User: The target is a carrier domain-containing protein from Eisenbergiella, possibly a single domain of it.

Target sequence: MMEKNIEKKVFNIFNKFVSGDRLDLLWNKERDSCLTSEIWGFSALDMLVLYFEIEKEFNIKAESYMVLEYGFSTVNKILRILQGGEVKG

Starting nanobody: QVQLVESGGGSVQPGGSLRLSCVVSGYTSSISTAGWFRQVPGKGLEWVSGIIWSDGSAYYADSVKGRFTISQDNAKNTVYLQMNSLKPEDTAMYYCAAKQKGYAEEGRRMYWGKGTQVTVSS

Structure prediction before any mutation:
């Protein structure tokens, strides 16, 4: 499926923010967990640069506030946006 | 504990240049992201620029794009902000920030320096 390429690209981006061994664990178990939670531990700076990395890789534009608060809050929400899905509050 | 020390602030005339440095030390795992924020007295923090430590990918707020350049020297654990074509609106206290990779408690915190003043006036 085309989703394999999108998922792999997103995984590679996340590897810049999370150590590889821990990324494997979190990717398998926590893709619905909030990125800014204690589980993932993304800071505000991480979220900003993650947004720009995804924008650059996939040529997307979204309201930065809405993306940070709703569309990019979990790995699965990011994947749904990139696969043409819609994020609902 | 992670410590960030900024330097390079000062006073310049409009159109001038300054280079800020931020030395990062005391981390127990690699840095994931680093960046610069600024604050004008009486206003909130404004994000200026960010960089991904592992590959040097750099990002900028619209207000500084084309004038400022963030870079890093991983061998020296240092982040730089080259500021060109400075305007009076760039006057602020500039803070370096960084975050470690990982999910341990230390790796989840964003660490801040004490700031370095940049003043642009004629």
């Amino acid at each position: 499926m085309m989703e394999k390429n999108i998922e792999k690209k997103v995984f590679n981006i996340f590897n810049k923010f999370v150590s590889g061994d821990r990324l494997d664990l979190l990717w398998n178990k926590e893709r619905d967990s909030c990125l800014t939670s204690e589980i993932w531990g993304f800071s505000a700076l991480d979220m900003l640069v993650l947004y720009f990395e995804i924008e650059k890789e996939f040529n997307i534009k979204a309201e930065s506030y809405m993306v940070l608060e709703y569309g990019f809050s979990t790995v699965n929400k990011i994947l749904r946006i990139l696969q043409g899905g819609e994020v609902k509050g | 504990q992670v410590q960030l020390v900024e330097s390079g602030g000062g006073s310049v005339q409009p159109g001038g240049s300054l280079r800020l440095s931020c030395v990062v030390s005391g981390y127990t795992s690699s840095i994931s992201t680093a960046g610069w924020f600024r604050q004008v007295p009486g206003k909130g923090l404004e994000w200026v620029s960010g960089i991904i430590w592992s590959d040097g990918s750099a990002y900028y707020a619209d207000s500084v794009k084309g004038r400022f350049t963030i870079s890093q020297d991983n061998a020296k654990n240092t982040v730089y902000l080259q500021m060109n074509s400075l305007k009076p609106e760039d006057t602020a206290m500039y803070y370096c920030a960084a975050k470690q990779k990982g999910y341990a408690e230390e790796g989840r915190r964003m660490y801040w320096g004490k700031g370095t003043q940049v003043t642009v006036s004629s």

Model: All structures and binding effects here are computational predictions, with no experimental measurement behind them.

User: Numbering each chain sequentially, what do S32Y, Y59I and Y103W do to the nanobody?

Model: This mutant is expected to be a weaker binder than the start, which remains the parent. Neither settles into a reliable pose, so contacts cannot explain the difference.

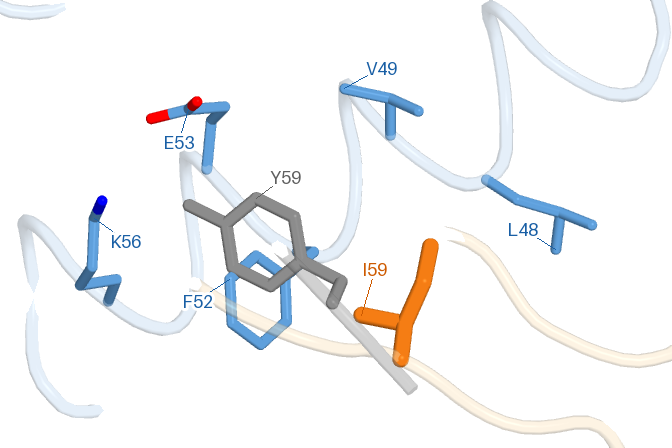
Y59I is shown near the target's Val49, Phe52 and Glu53, with the old side chain gray, the new one orange and target residues blue. Only one of the repeated predictions is pictured each time, with dashes for its possible hydrogen bonds; the description keeps to bonds found in a majority of the models.

User: What about K99S in CDR3?

Model: It is far superior by the score and becomes the parent. A well-defined complex appears, with Ser99 hydrogen bonding to the target's Ser43. The small hydroxyl side chain probably fits where a long lysine cannot.

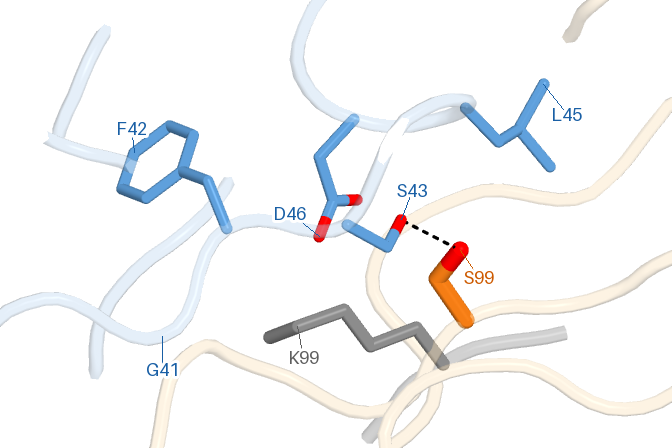
K99S is shown with the target's Ser43, Leu45 and Asp46.

User: And S32E in CDR1?

Model: The mutant is expected to be a much weaker binder. In the parent, Ser32 rests against the target's Phe17 and hydrogen bonds to its Asp46; with glutamate, the pose becomes uncertain. A larger, negative side chain beside that aspartate plausibly brings repulsion and crowding.

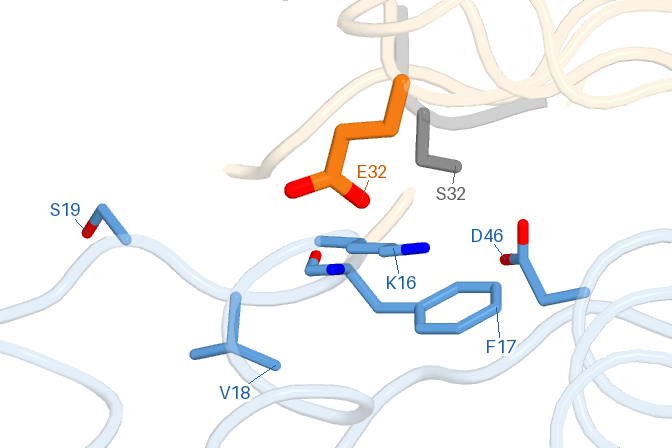
S32E is shown with the target's Phe17 and Asp46.

User: How do S32A, S54Q and R108K fare together?

Model: They give a mutant that is superior by the score, and all three carry forward. Ala32 keeps the contact with the target's Phe17 without serine's hydrogen bond, so that bond seems dispensable. In CDR2, Gln54 lies against the target's Lys16, which serine only grazed. Position 108 has no stable contact either way, although neighboring Arg109 gains a hydrogen bond to the backbone of the target's Gly41. The credit cannot be divided.

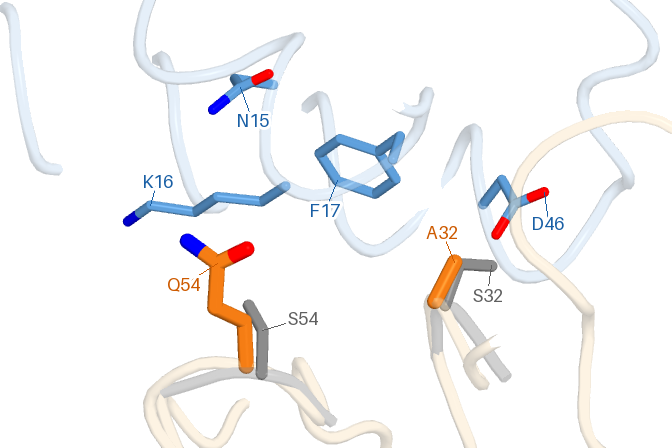
S32A and S54Q are shown with the target's Lys16, Phe17 and Asp46.

User: What happens with Y103G in CDR3?

Model: It is about level by the score, so the parent stays. Tyr103 leans on the target's Arg22, whereas glycine uses its backbone to hydrogen bond with Arg22 and the Trp40 backbone. Meanwhile, the binder's Lys101 loses its contacts with the target's Asn15 and Lys16. Gains and losses may cancel.

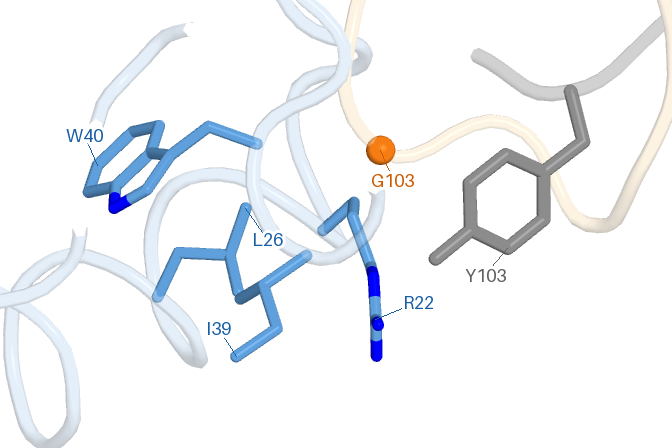
Y103G is shown near the target's Arg22 and Trp40, with the old binder laid onto the new pose.

User: What do T33L and A34P do in CDR1?

Model: The pair is far inferior by the score and leaves no dependable pose. The parent's Thr33 nestles against the target's Phe17, Leu45 and Val49 while hydrogen bonding to Asp46, and Ala34 just brushes Leu45. Leucine cannot make that bond and proline may distort the backbone, so either could be responsible.

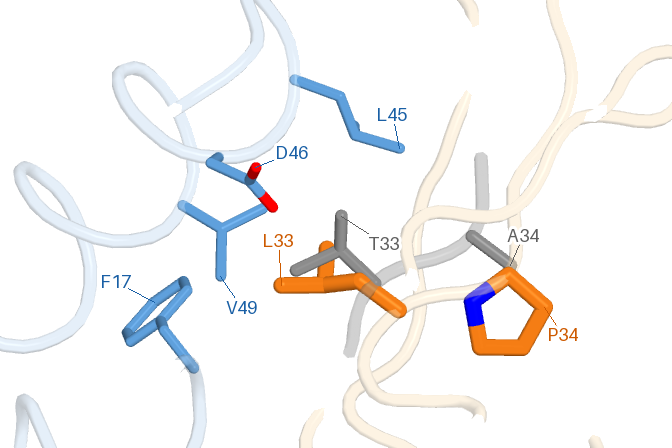
T33L and A34P are shown with the target's Phe17, Leu45, Asp46 and Val49.

User: How does M110N in CDR3 compare?

Model: This mutant is expected to be a stronger binder and takes over as parent. Methionine contacts the target's Ser43 and Leu45; asparagine keeps Ser43 and hydrogen bonds to the Gly41 backbone. The binder's Ser99 switches its hydrogen bond from the target's Ser43 to Asp46, and Lys101 pairs backbones with the target's Ser19. A short amide seems well suited to the exposed backbone of the Gly41 loop.

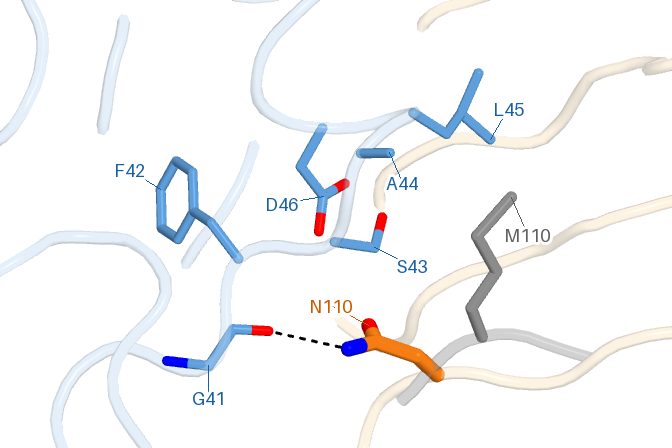
M110N is shown with the target's Gly41, Ser43 and Leu45.

User: What about G35K in CDR1 with G50Y in CDR2?

Model: A much weaker binder is expected. Both glycines sit at the edge of contact with the target's Leu45. Lys35 adds little, while Tyr50 presses on the target's Leu45 and Val49 and hydrogen bonds to Asp46. However, the binder's Thr33 loses those same three partners, suggesting that the added bulk displaces it.

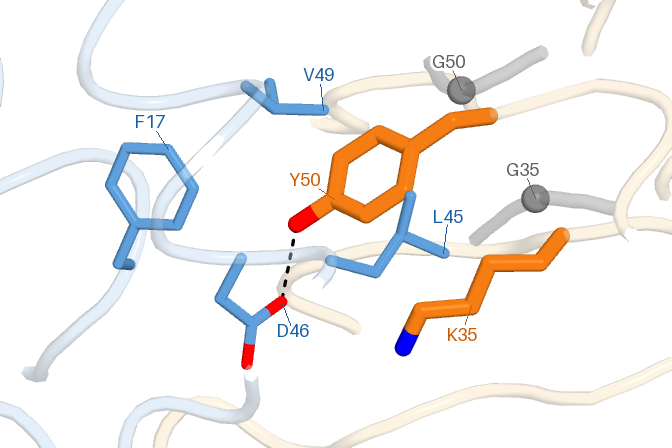
G50Y and G35K are shown with the target's Leu45, Asp46 and Val49.

User: And T33K alone?

Model: By the score it is far inferior, and no reliable pose remains. Lysine could in principle pair with the target's Asp46, but the site among Phe17, Leu45 and Val49 apparently needs something compact. Threonine offers both a methyl for the nonpolar neighbors and a hydroxyl for the acid.

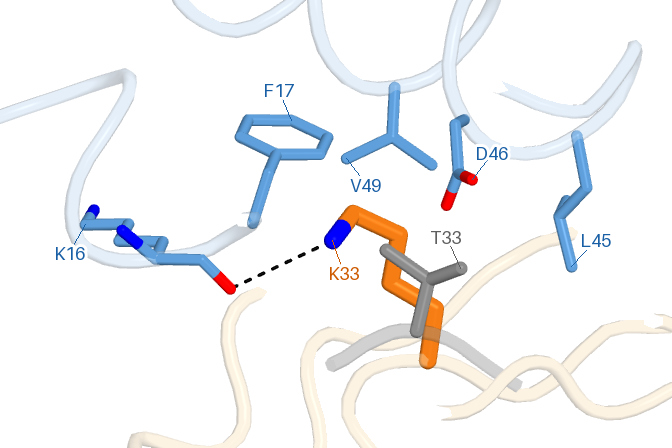
T33K is shown with the target's Phe17, Leu45, Asp46 and Val49.

User: What does N110Q do?

Model: Predicted binding is essentially unchanged, and Asn110 stays. The longer amide hydrogen bonds to the target's Ser43 instead of Gly41. The binder's Lys101 loses the target's Ser19, and Arg109 its bond to the Phe17 backbone, at no evident net cost. Either amide seems acceptable here.

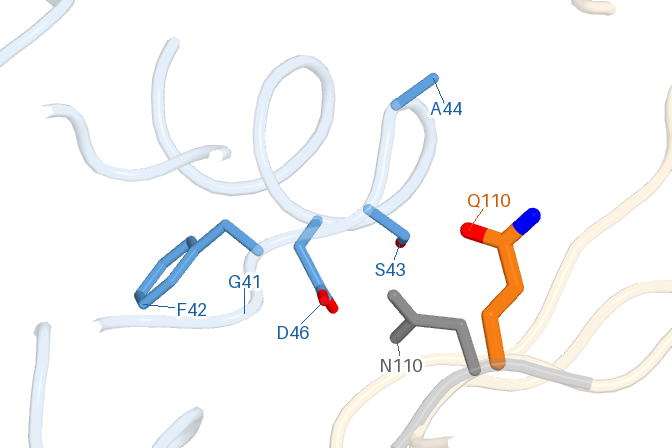
N110Q is shown with the target's Gly41 and Ser43.

User: What if Y103G is combined with W53L in CDR2?

Model: The combination is superior by the score and becomes the parent. Position 53 makes no lasting target contact before or after, and Gly103 gives up tyrosine's packing on the target's Arg22. CDR3 rearranges: the Gly102 backbone hydrogen bonds to the target's Ser19, and Lys108 replaces Arg109 against the target's Phe17 backbone and Gly41. Y103G alone was neutral in an earlier parent, but that does not isolate the effect of W53L.

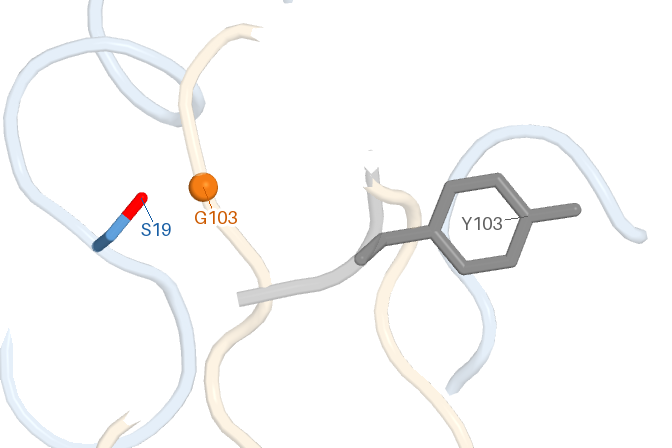
Y103G is shown near the target's Ser19, with the old binder laid onto the new pose.

User: How do G50L and G102S fare?

Model: This mutant is expected to be a far weaker binder. Leu50 reaches the target's Leu45, Leu48, Val49 and Phe52, and Ser102 adds backbone bonds with its Phe17 and Ser19. Yet the binder's Ala32 and Thr33 both lose Phe17, and Thr33 no longer bonds to Asp46. As with tyrosine, filling position 50 may push CDR1 away, though neither substitution is tested alone.

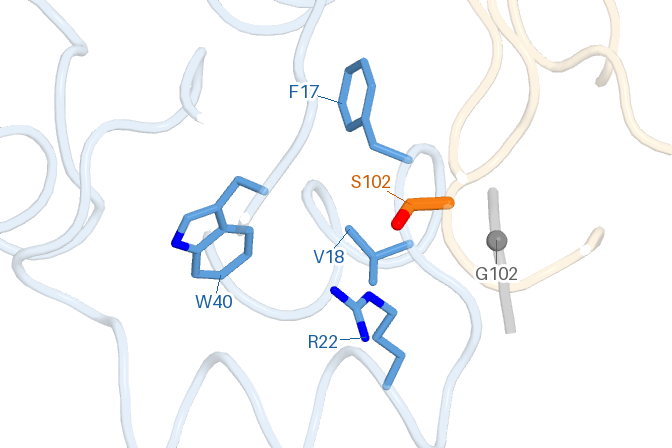
G102S is shown with the target's Phe17, Val18, Arg22 and Trp40.

User: What about G103R, R109M and N110D, all in CDR3?

Model: Together they are inferior by the score. Position 103 still only skims the target, and 109 still has no stable contact. Asp110 stays against the target's Ser43 but loses the Gly41 bond, plausibly because a carboxylate cannot donate hydrogen as an amide does. The binder's Ala32 also leaves the target's Phe17, and no single cause can be assigned.

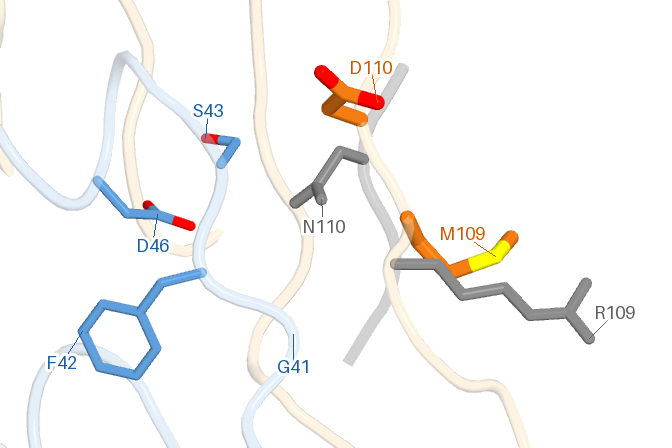
N110D and R109M are shown with the target's Gly41, Ser43 and Asp46.

User: And Y59F in CDR2, with K101S and G102S?

Model: They are expected to make a much weaker binder. Phe59 keeps tyrosine's packing on the target's Val49, Phe52 and Glu53 but, lacking the hydroxyl, loses the hydrogen bonds to Glu53 and Lys56. Lys101 stretches along the target from Asn15 to Ser19, a strip that serine hardly reaches. Ser102 adds a backbone pairing with Ser19, which evidently does not compensate. Either loss could matter.

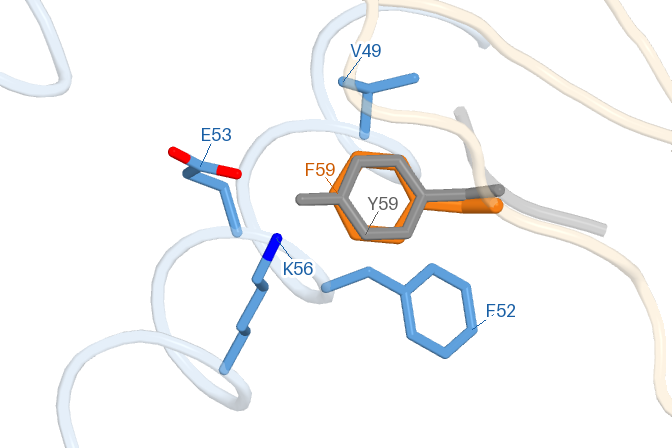
Y59F is shown with the target's Val49, Phe52, Glu53 and Lys56.

User: What happens with G50D, I52K and A97L?

Model: The score puts this mutant far below the parent, and its pose is unreliable. The parent's Ile52 in CDR2 fits among the target's Lys16, Phe17, Val49 and Glu53, while Gly50 and CDR3's Ala97 lie just within reach of Leu45. Two charges and extra bulk probably suit this largely nonpolar patch poorly.

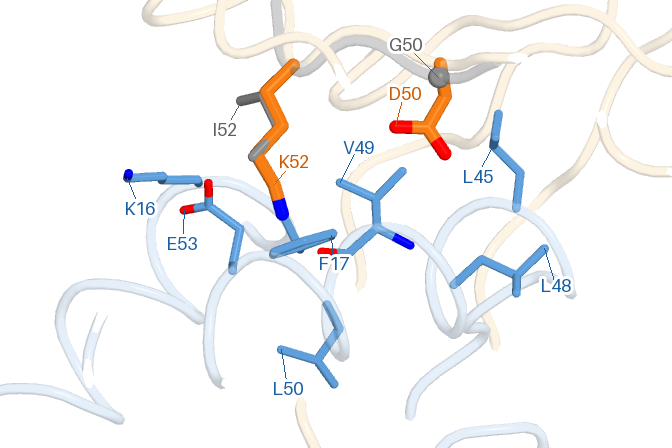
I52K and G50D are shown near the target's Phe17, Leu45 and Val49, with the mutant laid onto the parent's pose.

User: How does A32W compare?

Model: It is expected to be a weaker binder, so Ala32 stays. Tryptophan covers the target from Lys16 to Ser19, where alanine touches only Phe17. But the binder's Asp55 loses its packing on the target's Lys16, and Ser99 swaps the target's Asp46 for Ser43. The large ring may shift the surrounding loops.

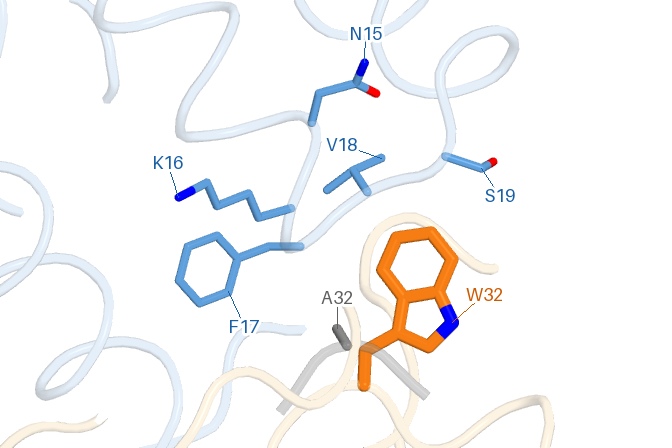
A32W is shown with the target's Lys16, Phe17, Val18 and Ser19.

User: Which design is best overall?

Model: The one carrying S32A, W53L, S54Q, K99S, Y103G, R108K and M110N. It is expected to be a far stronger binder than the start, and its interface is confidently predicted.

Final sequence: QVQLVESGGGSVQPGGSLRLSCVVSGYTSSIATAGWFRQVPGKGLEWVSGIILQDGSAYYADSVKGRFTISQDNAKNTVYLQMNSLKPEDTAMYYCAASQKGGAEEGKRNYWGKGTQVTVSS

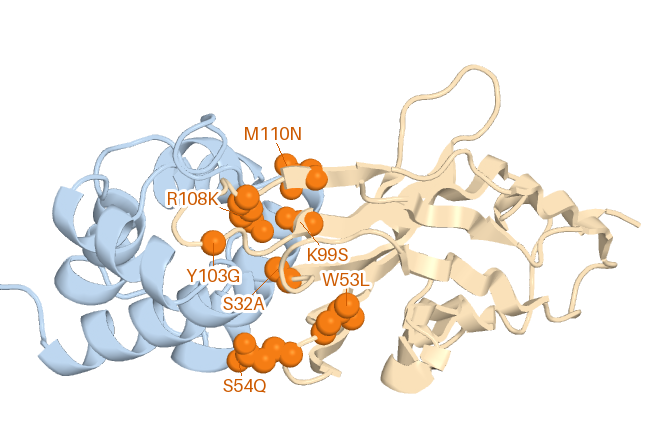
The final complex is shown with the target pale blue, the binder pale orange and side chains that differ from the start as orange spheres.

User: What does this target want from a binder?

Model: The predictions favor close nonpolar packing on the target's Phe17 and its helical face of Leu45, Leu48, Val49 and Phe52. The binder supplies this through a small residue at 32, compact Thr33, hydrophobic Ile52, and the aromatic rings of Tyr59 and framework Phe37 and Trp47.

Polar partners complete the modelled interface. The target's Asp46 takes hydrogen bonds from Thr33 and Ser99 and a salt bridge from Lys108. Its Lys16 meets Gln54 and pairs with Asp55, while its Glu53 and Lys56 bond to the Tyr59 hydroxyl. A long Lys101 and the Gly102 backbone follow the target's strip around Ser19, and an amide at 110 suits its Gly41 to Ser43 loop.

The predictions disfavor lysine at 33 or 99 and acid or bulk at 32. Enlarging Gly50 also looks risky, though it is only tried in combinations. Extra contacts do not appear to pay when they displace Thr33.